Biochemist: The target is a type I secretion C-terminal target domain-containing protein from Phenylobacterium sp., possibly just one domain of it.

Its sequence is: MLTSNRYADTLTGGVGADTLNAGQGPDKLTGGAGADAFVFKAMPWNAGHIRDFAVGVDTLDLRPLFAAIGYRGRDPIAEGYLKLQSDGHGGTVVLIDRDGFGAADLWATTITTLDGVTPSSLRPSDWLFN

The starting minibinder, 89 residues long, is: DNFYYSDDMSWEEKWDLENRMANELVRIFKKPKKSKKDKKSVKKIEKIVKRMEKKLKKAEDDPDGAKPPPQMKKNLKNMKKVIKKIKAQ

Here is the predicted structure of the unmutated complex.
Amino acid sequence: MLTSNRYADTLTGGVGADTLNAGQGPDKLTGGAGADAFVFKAMPWNAGHIRDFAVGVDTLDLRPLFAAIGYRGRDPIAEGYLKLQSDGHGGTVVLIDRDGFGAADLWATTITTLDGVTPSSLRPSDWLFN
Amino acid sequence: DNFYYSDDMSWEEKWDLENRMANELVRIFKKPKKSKKDKKSVKKIEKIVKRMEKKLKKAEDDPDGAKPPPQMKKNLKNMKKVIKKIKAQ
Repeated sequence: MLTSNRYADTLTGGVGADTLNAGQGPDKLTGGAGADAFVFKAMPWNAGHIRDFAVGVDTLDLRPLFAAIGYRGRDPIAEGYLKLQSDGHGGTVVLIDRDGFGAADLWATTITTLDGVTPSSLRPSDWLFN
Repeated sequence: DNFYYSDDMSWEEKWDLENRMANELVRIFKKPKKSKKDKKSVKKIEKIVKRMEKKLKKAEDDPDGAKPPPQMKKNLKNMKKVIKKIKAQ
């Protein structure tokens, strides 16, 4: 298990399944080989990047963050709590909206960018939410 | 009552406070009826948001100071919008 702090860090997993905990600063995370979990415990104040997210293999573990904002639903994308948008460079910006599609739907917070992964390539199995 | 603010708090502490206040505003917004306690909390949050905005603007103009969280400015603007919606209810 690798954990970032509040400063910009570079975390590299090795071979095998790794757990990488994102910090508050703009981290650059590389999972490496194997099925890796990228864990978000809180809204980072300056979102970083996951450089090698492997669709269908790696996961975004959003369970701690969704617990903190009180989300207990069954489909975070359909309910507006998780948003996946193109970064304009072949990657995906991952955003969390603490009220989903509620009437306060005025803000979403970027938590990371998945480099080289288009939004349409991502599958529900790529994230954990409760 | 849970929201304690000082201009001297670190940016990390201010960011944590901002997120806790945002969660409370969403909770209050979703209630069908706002209690006196809720209205008092909204007023307190509004005062803190204004102070944070002022501090943030000052920090943006200071090249030698610690950098504020990049997402804080947008979040504070959105919190003001939610406060306005709560007051209209």

What is the site like?

Structural biologist: It is mostly loops, including target Met43 to Trp45, Arg98, Asp99 and Ala103 to Trp107, with Ala68 and Ile69 in a helix. All structures and binding outcomes here are predicted, not measured.

Biochemist: Might the binder's Val82Ala variant be expected to bind more poorly?

Structural biologist: No, predicted binding is similar. In helix 3, alanine rests against target Trp107 as valine does, so the extra methyl groups seem dispensable here. The starting design remains the current lead.

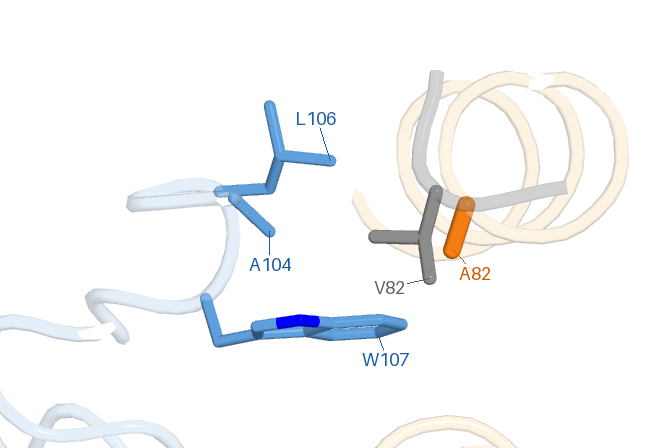
Val82Ala near target Ala104, Leu106 and Trp107, with the old side chain gray, the new one orange and target residues blue. The close-ups each come from a single predicted structure, whose polar contacts are dashed; the description keeps to bonds found in a majority of the models.

Biochemist: Does Ala59Asn represent an improvement?

Structural biologist: No, modelled binding is neither better nor worse. Neither residue at this helix 2 position keeps contact with the target. Binder Asp64 gains a salt bridge to target Arg6 and a hydrogen bond to Tyr7, without evident benefit. Alanine stays.

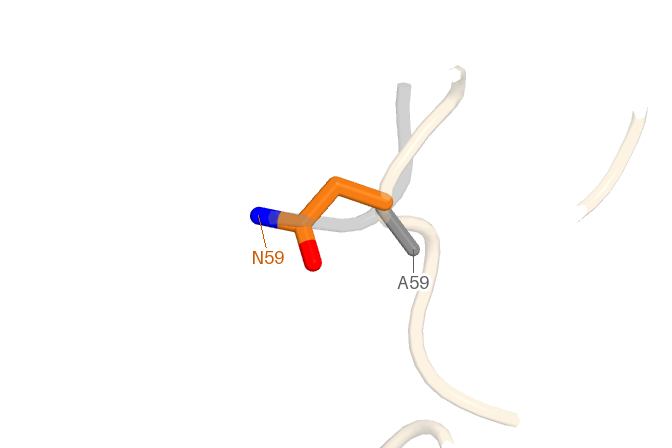
Ala59Asn, with no target residue close enough to draw.

Biochemist: Could you say whether Lys85Arg is favourable?

Structural biologist: It is predicted to be neutral. The helix 3 lysine only grazes target Ala103, whereas arginine hydrogen-bonds to that backbone and forms a salt bridge with target Asp105. Exposed polar contacts may only just repay the cost of shedding water. The edit is not kept.

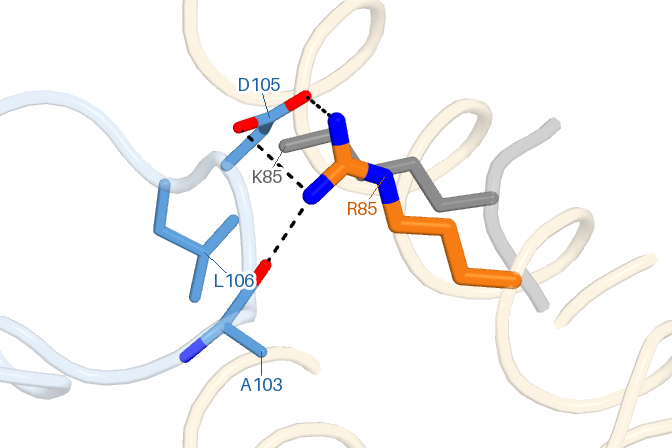
Lys85Arg beside target Ala103, Asp105 and Leu106.

Biochemist: Does Glu18Met strengthen binding?

Structural biologist: Yes, predicted binding strengthens, and this becomes the current lead. Neither side chain at this helix 1 position touches the target steadily, so contacts don't explain the gain.

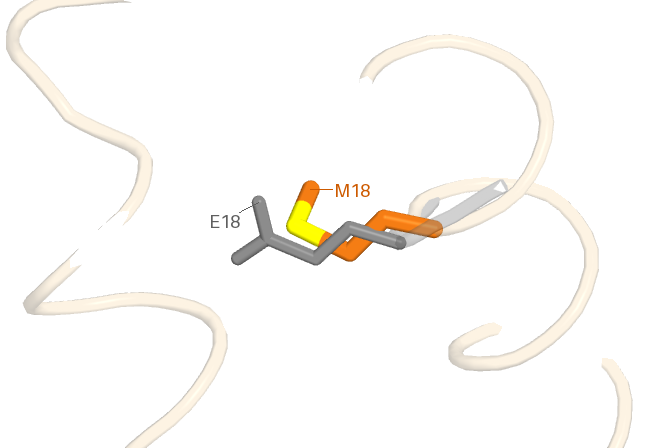
Glu18Met, with no target residue within drawing range.

Biochemist: What do Trp15Thr, Asn19Val and Phe29Leu together do to affinity?

Structural biologist: They lower predicted affinity sharply and are dropped. In the current lead, these helix 1 residues all meet the target: Trp15 covers target Met43 to Trp45, Asn19 hydrogen-bonds to target Arg98, and Phe29 touches target Ala103. The variant cannot be placed reliably. Losing two aromatic rings and an amide could explain that, but no single edit can be blamed.

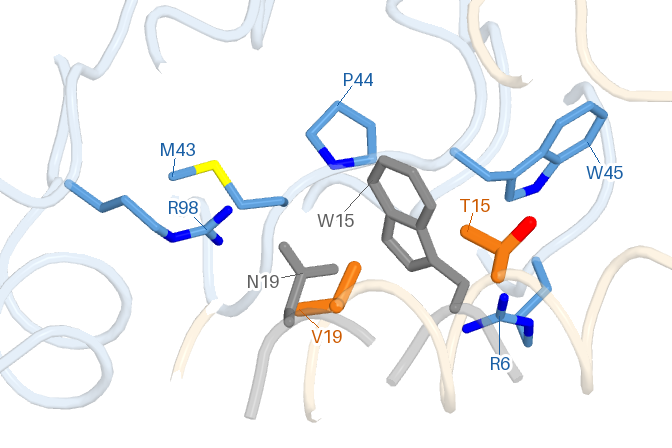
Trp15Thr and Asn19Val with target Arg6, Met43, Pro44, Trp45 and Arg98.

Biochemist: What is the net effect of Asn19Gln, Asn23Arg and Pro69Lys?

Structural biologist: A net loss in predicted binding, so the current lead stands. Gln19 preserves the contacts with target Met43 and Arg98, and Lys69, in a binder loop, keeps target Trp45 while adding Asn46. In helix 1, Arg23 retains asparagine's hydrogen bond to the target Ala68 backbone but loses Ile69 and Arg98. That is a plausible cause, though not an isolated one.

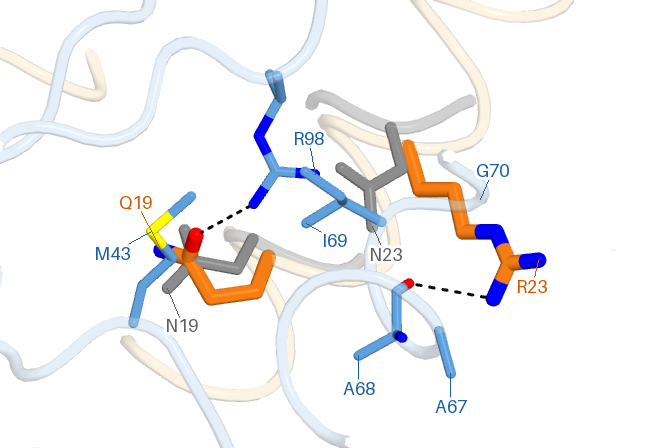
Asn23Arg and Asn19Gln near target Met43, Ala68, Ile69 and Arg98.

Biochemist: Might a design with Glu12Asp, Ala22Glu and Asn23Ile bind more poorly?

Structural biologist: Yes, far poorer binding is expected, and none is kept. With no dependable bound arrangement, I can only reason from the old helix 1 contacts. Shortening Glu12 may strain its salt bridge to target Arg6, Glu22 puts a charge where alanine meets target Arg98 and Trp107, and isoleucine cannot make Asn23's side-chain hydrogen bonds.

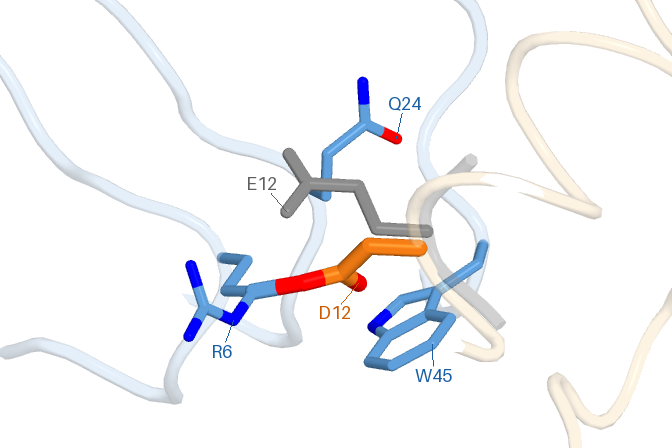
Glu12Asp with target Arg6, Gln24 and Trp45.

Biochemist: Does combining Ala22Ile, Pro69Glu and Asn75Ser improve binding?

Structural biologist: No, computed binding is about the same, leaving the current lead in place. Ile22 keeps target Arg98 but loses Trp107. Glu69 stays against target Trp45 and hydrogen-bonds to Asn46, while Ser75 in helix 3 gives up asparagine's faint contacts. The binder shifts, bringing its Glu12, Gln71 and Met72 onto target Trp45, which may offset packing lost by its Asn19 and Val26.

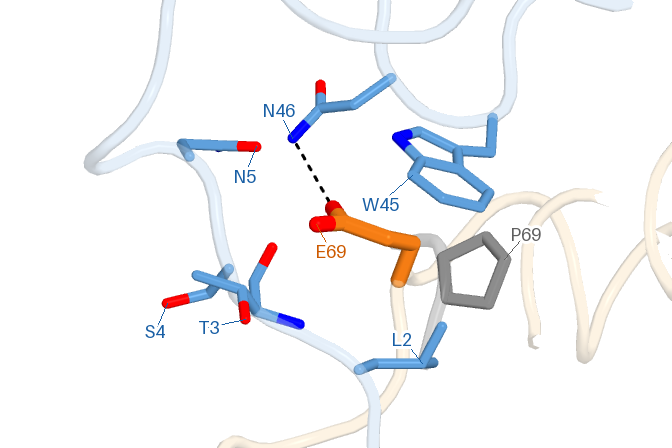
Pro69Glu near target Leu2 to Asn5, Trp45 and Asn46.

Biochemist: Are Asp16Ala, Asn78Lys and Lys85Arg favourable together?

Structural biologist: Yes, strongly favourable in the prediction, and all three enter the current lead. Position 16 in helix 1 has no lasting target contact either way. In helix 3, Asn78 touches target Trp107, while Lys78 spans Leu106 too, plausibly using its longer hydrocarbon stem. Arg85 hydrogen-bonds to the target backbone at both Ala103 and Ala104, where lysine reaches only Ala103.

Binder Met18 and Asn75 also settle onto target Trp107, and Val82 onto target Leu106, although contacts with target Met43, Asn46 and Thr110 are lost. Lys85Arg alone is neutral in the starting design, so the gain seems to need the other edits or the Met18 background.

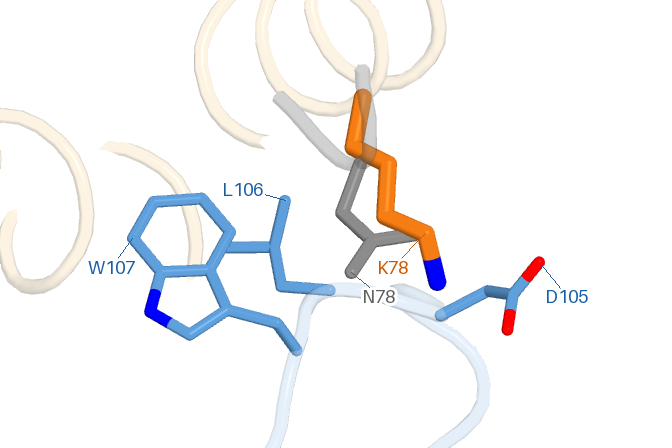
Asn78Lys beside target Asp105, Leu106 and Trp107.

Biochemist: Does Ala22Asp strengthen binding?

Structural biologist: No, predicted binding gets much weaker, so alanine stays. Aspartate gains a salt bridge to target Arg98 but loses Trp107, as do binder Met18, Asn75 and Met79. A carboxylate beside that indole ring probably costs more in dehydration and disturbed packing than the ion pair returns.

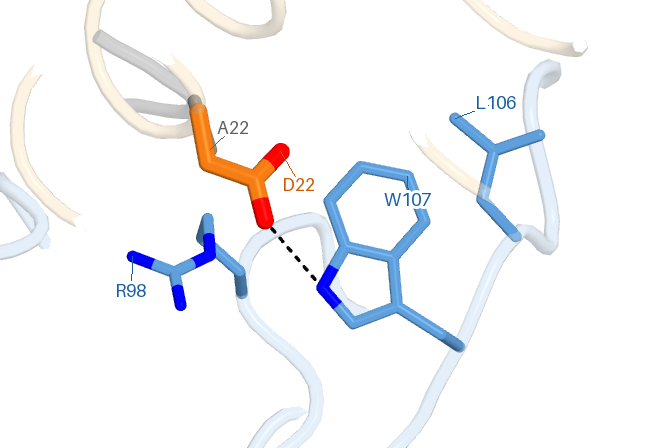
Ala22Asp with target Arg98, Leu106 and Trp107.

Biochemist: What does Asn23Glu do to affinity?

Structural biologist: It greatly lowers modelled affinity and is discarded. Asparagine's amide can both donate and accept hydrogen bonds, linking the target's Ala68 backbone and Arg98. Glutamate pairs with Arg98 and still touches Ile69, but has no side-chain donor and loses Ala68, which may be decisive. Binder Met18 and Asn75 also leave target Trp107.

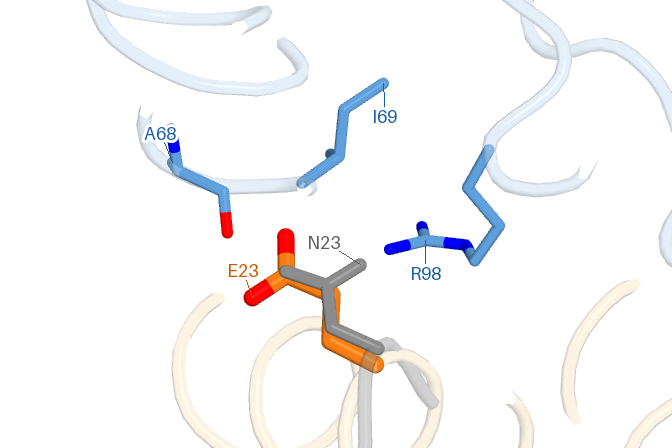
Asn23Glu among target Ala68, Ile69 and Arg98.

Biochemist: What is the net effect of putting Arg85Tyr into the current lead?

Structural biologist: A large predicted loss, so arginine stays. Tyrosine leans on target Ala103 but replaces neither backbone hydrogen bond. Binder Phe29 loses target Ala104, and packing around target Trp107 thins. Arginine's multiple donors may help hold this whole loop against the binder.

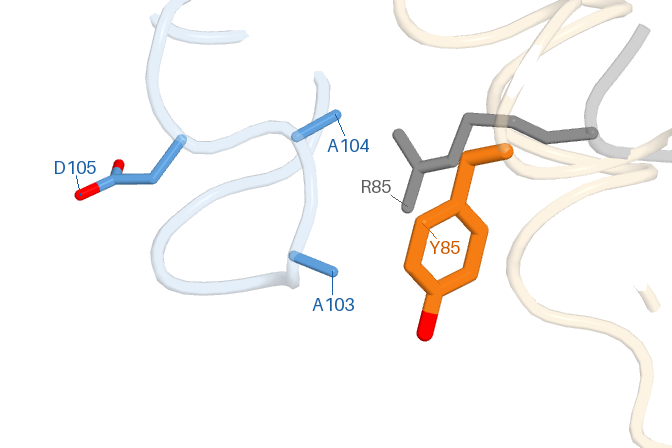
Arg85Tyr beside target Ala103, Ala104 and Asp105.

Biochemist: Might Glu12Tyr, Met18Arg and Lys78Gln give poorer binding?

Structural biologist: Yes, much poorer binding is expected, and the current lead is unchanged. The edits replace Glu12, which forms a salt bridge with target Arg6, and two residues lying against target Trp107. No trustworthy complex emerges, so the new contacts and each edit's share of the damage are unknown.

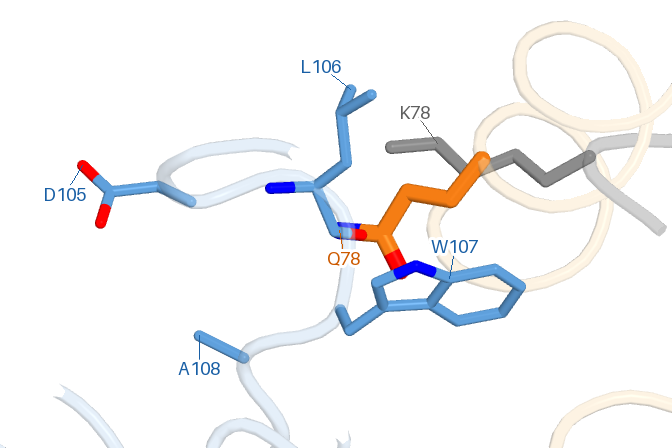
Lys78Gln near target Asp105, Leu106, Trp107 and Ala108.

Biochemist: Does Gln71Lys represent an improvement?

Structural biologist: Yes, a predicted improvement, and it joins the current lead. Neither glutamine nor lysine at this helix 3 position holds a target contact in this background. The added positive charge might act at a distance, but the contacts offer no explanation.

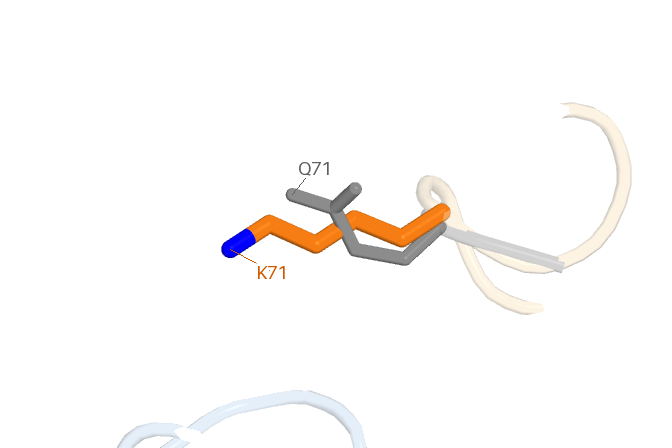
Gln71Lys, with no target residue near enough to show.

Biochemist: Would you call Lys30Leu, Pro70Gly and Arg85Thr a favourable combination?

Structural biologist: No, it is computed to be very unfavourable and is set aside. In helix 1, Leu30 loses lysine's hydrogen bond to target Tyr81 and merely skims Gly102. Gly70 loses the loop proline's light touch on target Trp45, and Thr85 makes neither of arginine's backbone bonds. Packing on target Leu106 and Trp107 also recedes. This fits a need for a long donor at 85, though all three edits may contribute.

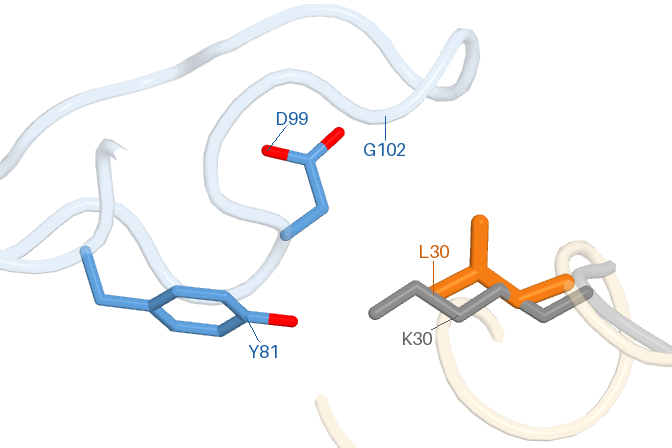
Lys30Leu with target Tyr81, Asp99 and Gly102.

Biochemist: Does Phe29Val strengthen binding?

Structural biologist: No, modelled binding weakens, so phenylalanine stays. Its ring covers target Ala103 and Ala104, whereas valine only brushes Ala104, presumably lacking the reach. A new backbone hydrogen bond between binder Asn19 and target Arg98 does not compensate.

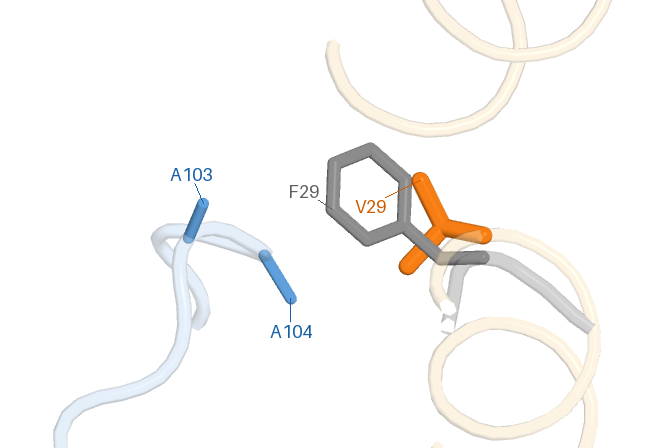
Phe29Val beside target Ala103 and Ala104.

Biochemist: What does Asn23His do to affinity?

Structural biologist: It lowers expected affinity substantially, and asparagine is retained. Histidine keeps target Ile69 and reaches Gly70, Tyr71 and Tyr81, but gives up the hydrogen bonds to Ala68 and Arg98. It bonds to Tyr81 while binder Lys30 loses that partner, and binder Met18 and Phe29 lose packing. The larger ring apparently cannot reproduce asparagine's bridge.

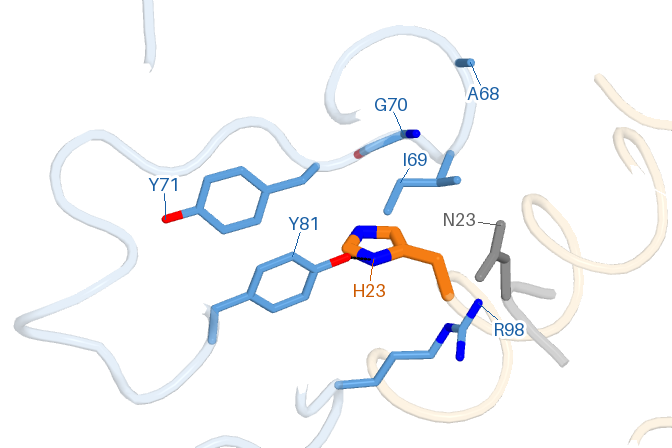
Asn23His among target Ala68 to Tyr71, Tyr81 and Arg98.

Biochemist: Which design is best overall?

Structural biologist: The one carrying Asp16Ala, Glu18Met, Gln71Lys, Asn78Lys and Lys85Arg. It is predicted to bind far better than the start, with a confidently modelled interface.

Its sequence is: DNFYYSDDMSWEEKWALMNRMANELVRIFKKPKKSKKDKKSVKKIEKIVKRMEKKLKKAEDDPDGAKPPPKMKKNLKKMKKVIKRIKAQ

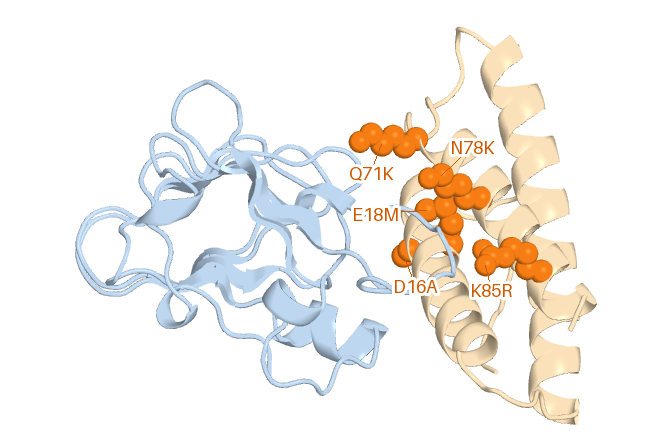
The final complex, with the target pale blue, the binder pale orange and side chains that differ from the start as orange spheres.

Biochemist: What does this target want from a binder?

Structural biologist: The predictions favour close, largely nonpolar packing around target Trp107, supplied by binder Met18, Ala22, Asn75 and Met79, with Lys78 and Val82 against target Leu106. The target's Ala103 and Ala104 suit a broad aromatic at binder position 29 and a long hydrogen-bond donor, arginine, at 85. Position 23 favours a compact amide bridging the target's Ala68 backbone and Arg98.

Binder Glu12, Trp15 and Pro69 surround target Trp45, Asn19 and Val26 meet target Arg98, and Lys30 bonds to target Tyr81, although no single edit isolates their worth. Lysine is favoured at 71 without any steady contact.

The predictions argue against acids at 22 or 23, even with target Arg98 there to pair with, and against a bulkier residue at 23, a small one at 29, or giving up the backbone bonds at 85. In these designs, a new salt bridge does not make up for disturbed packing around target Trp107.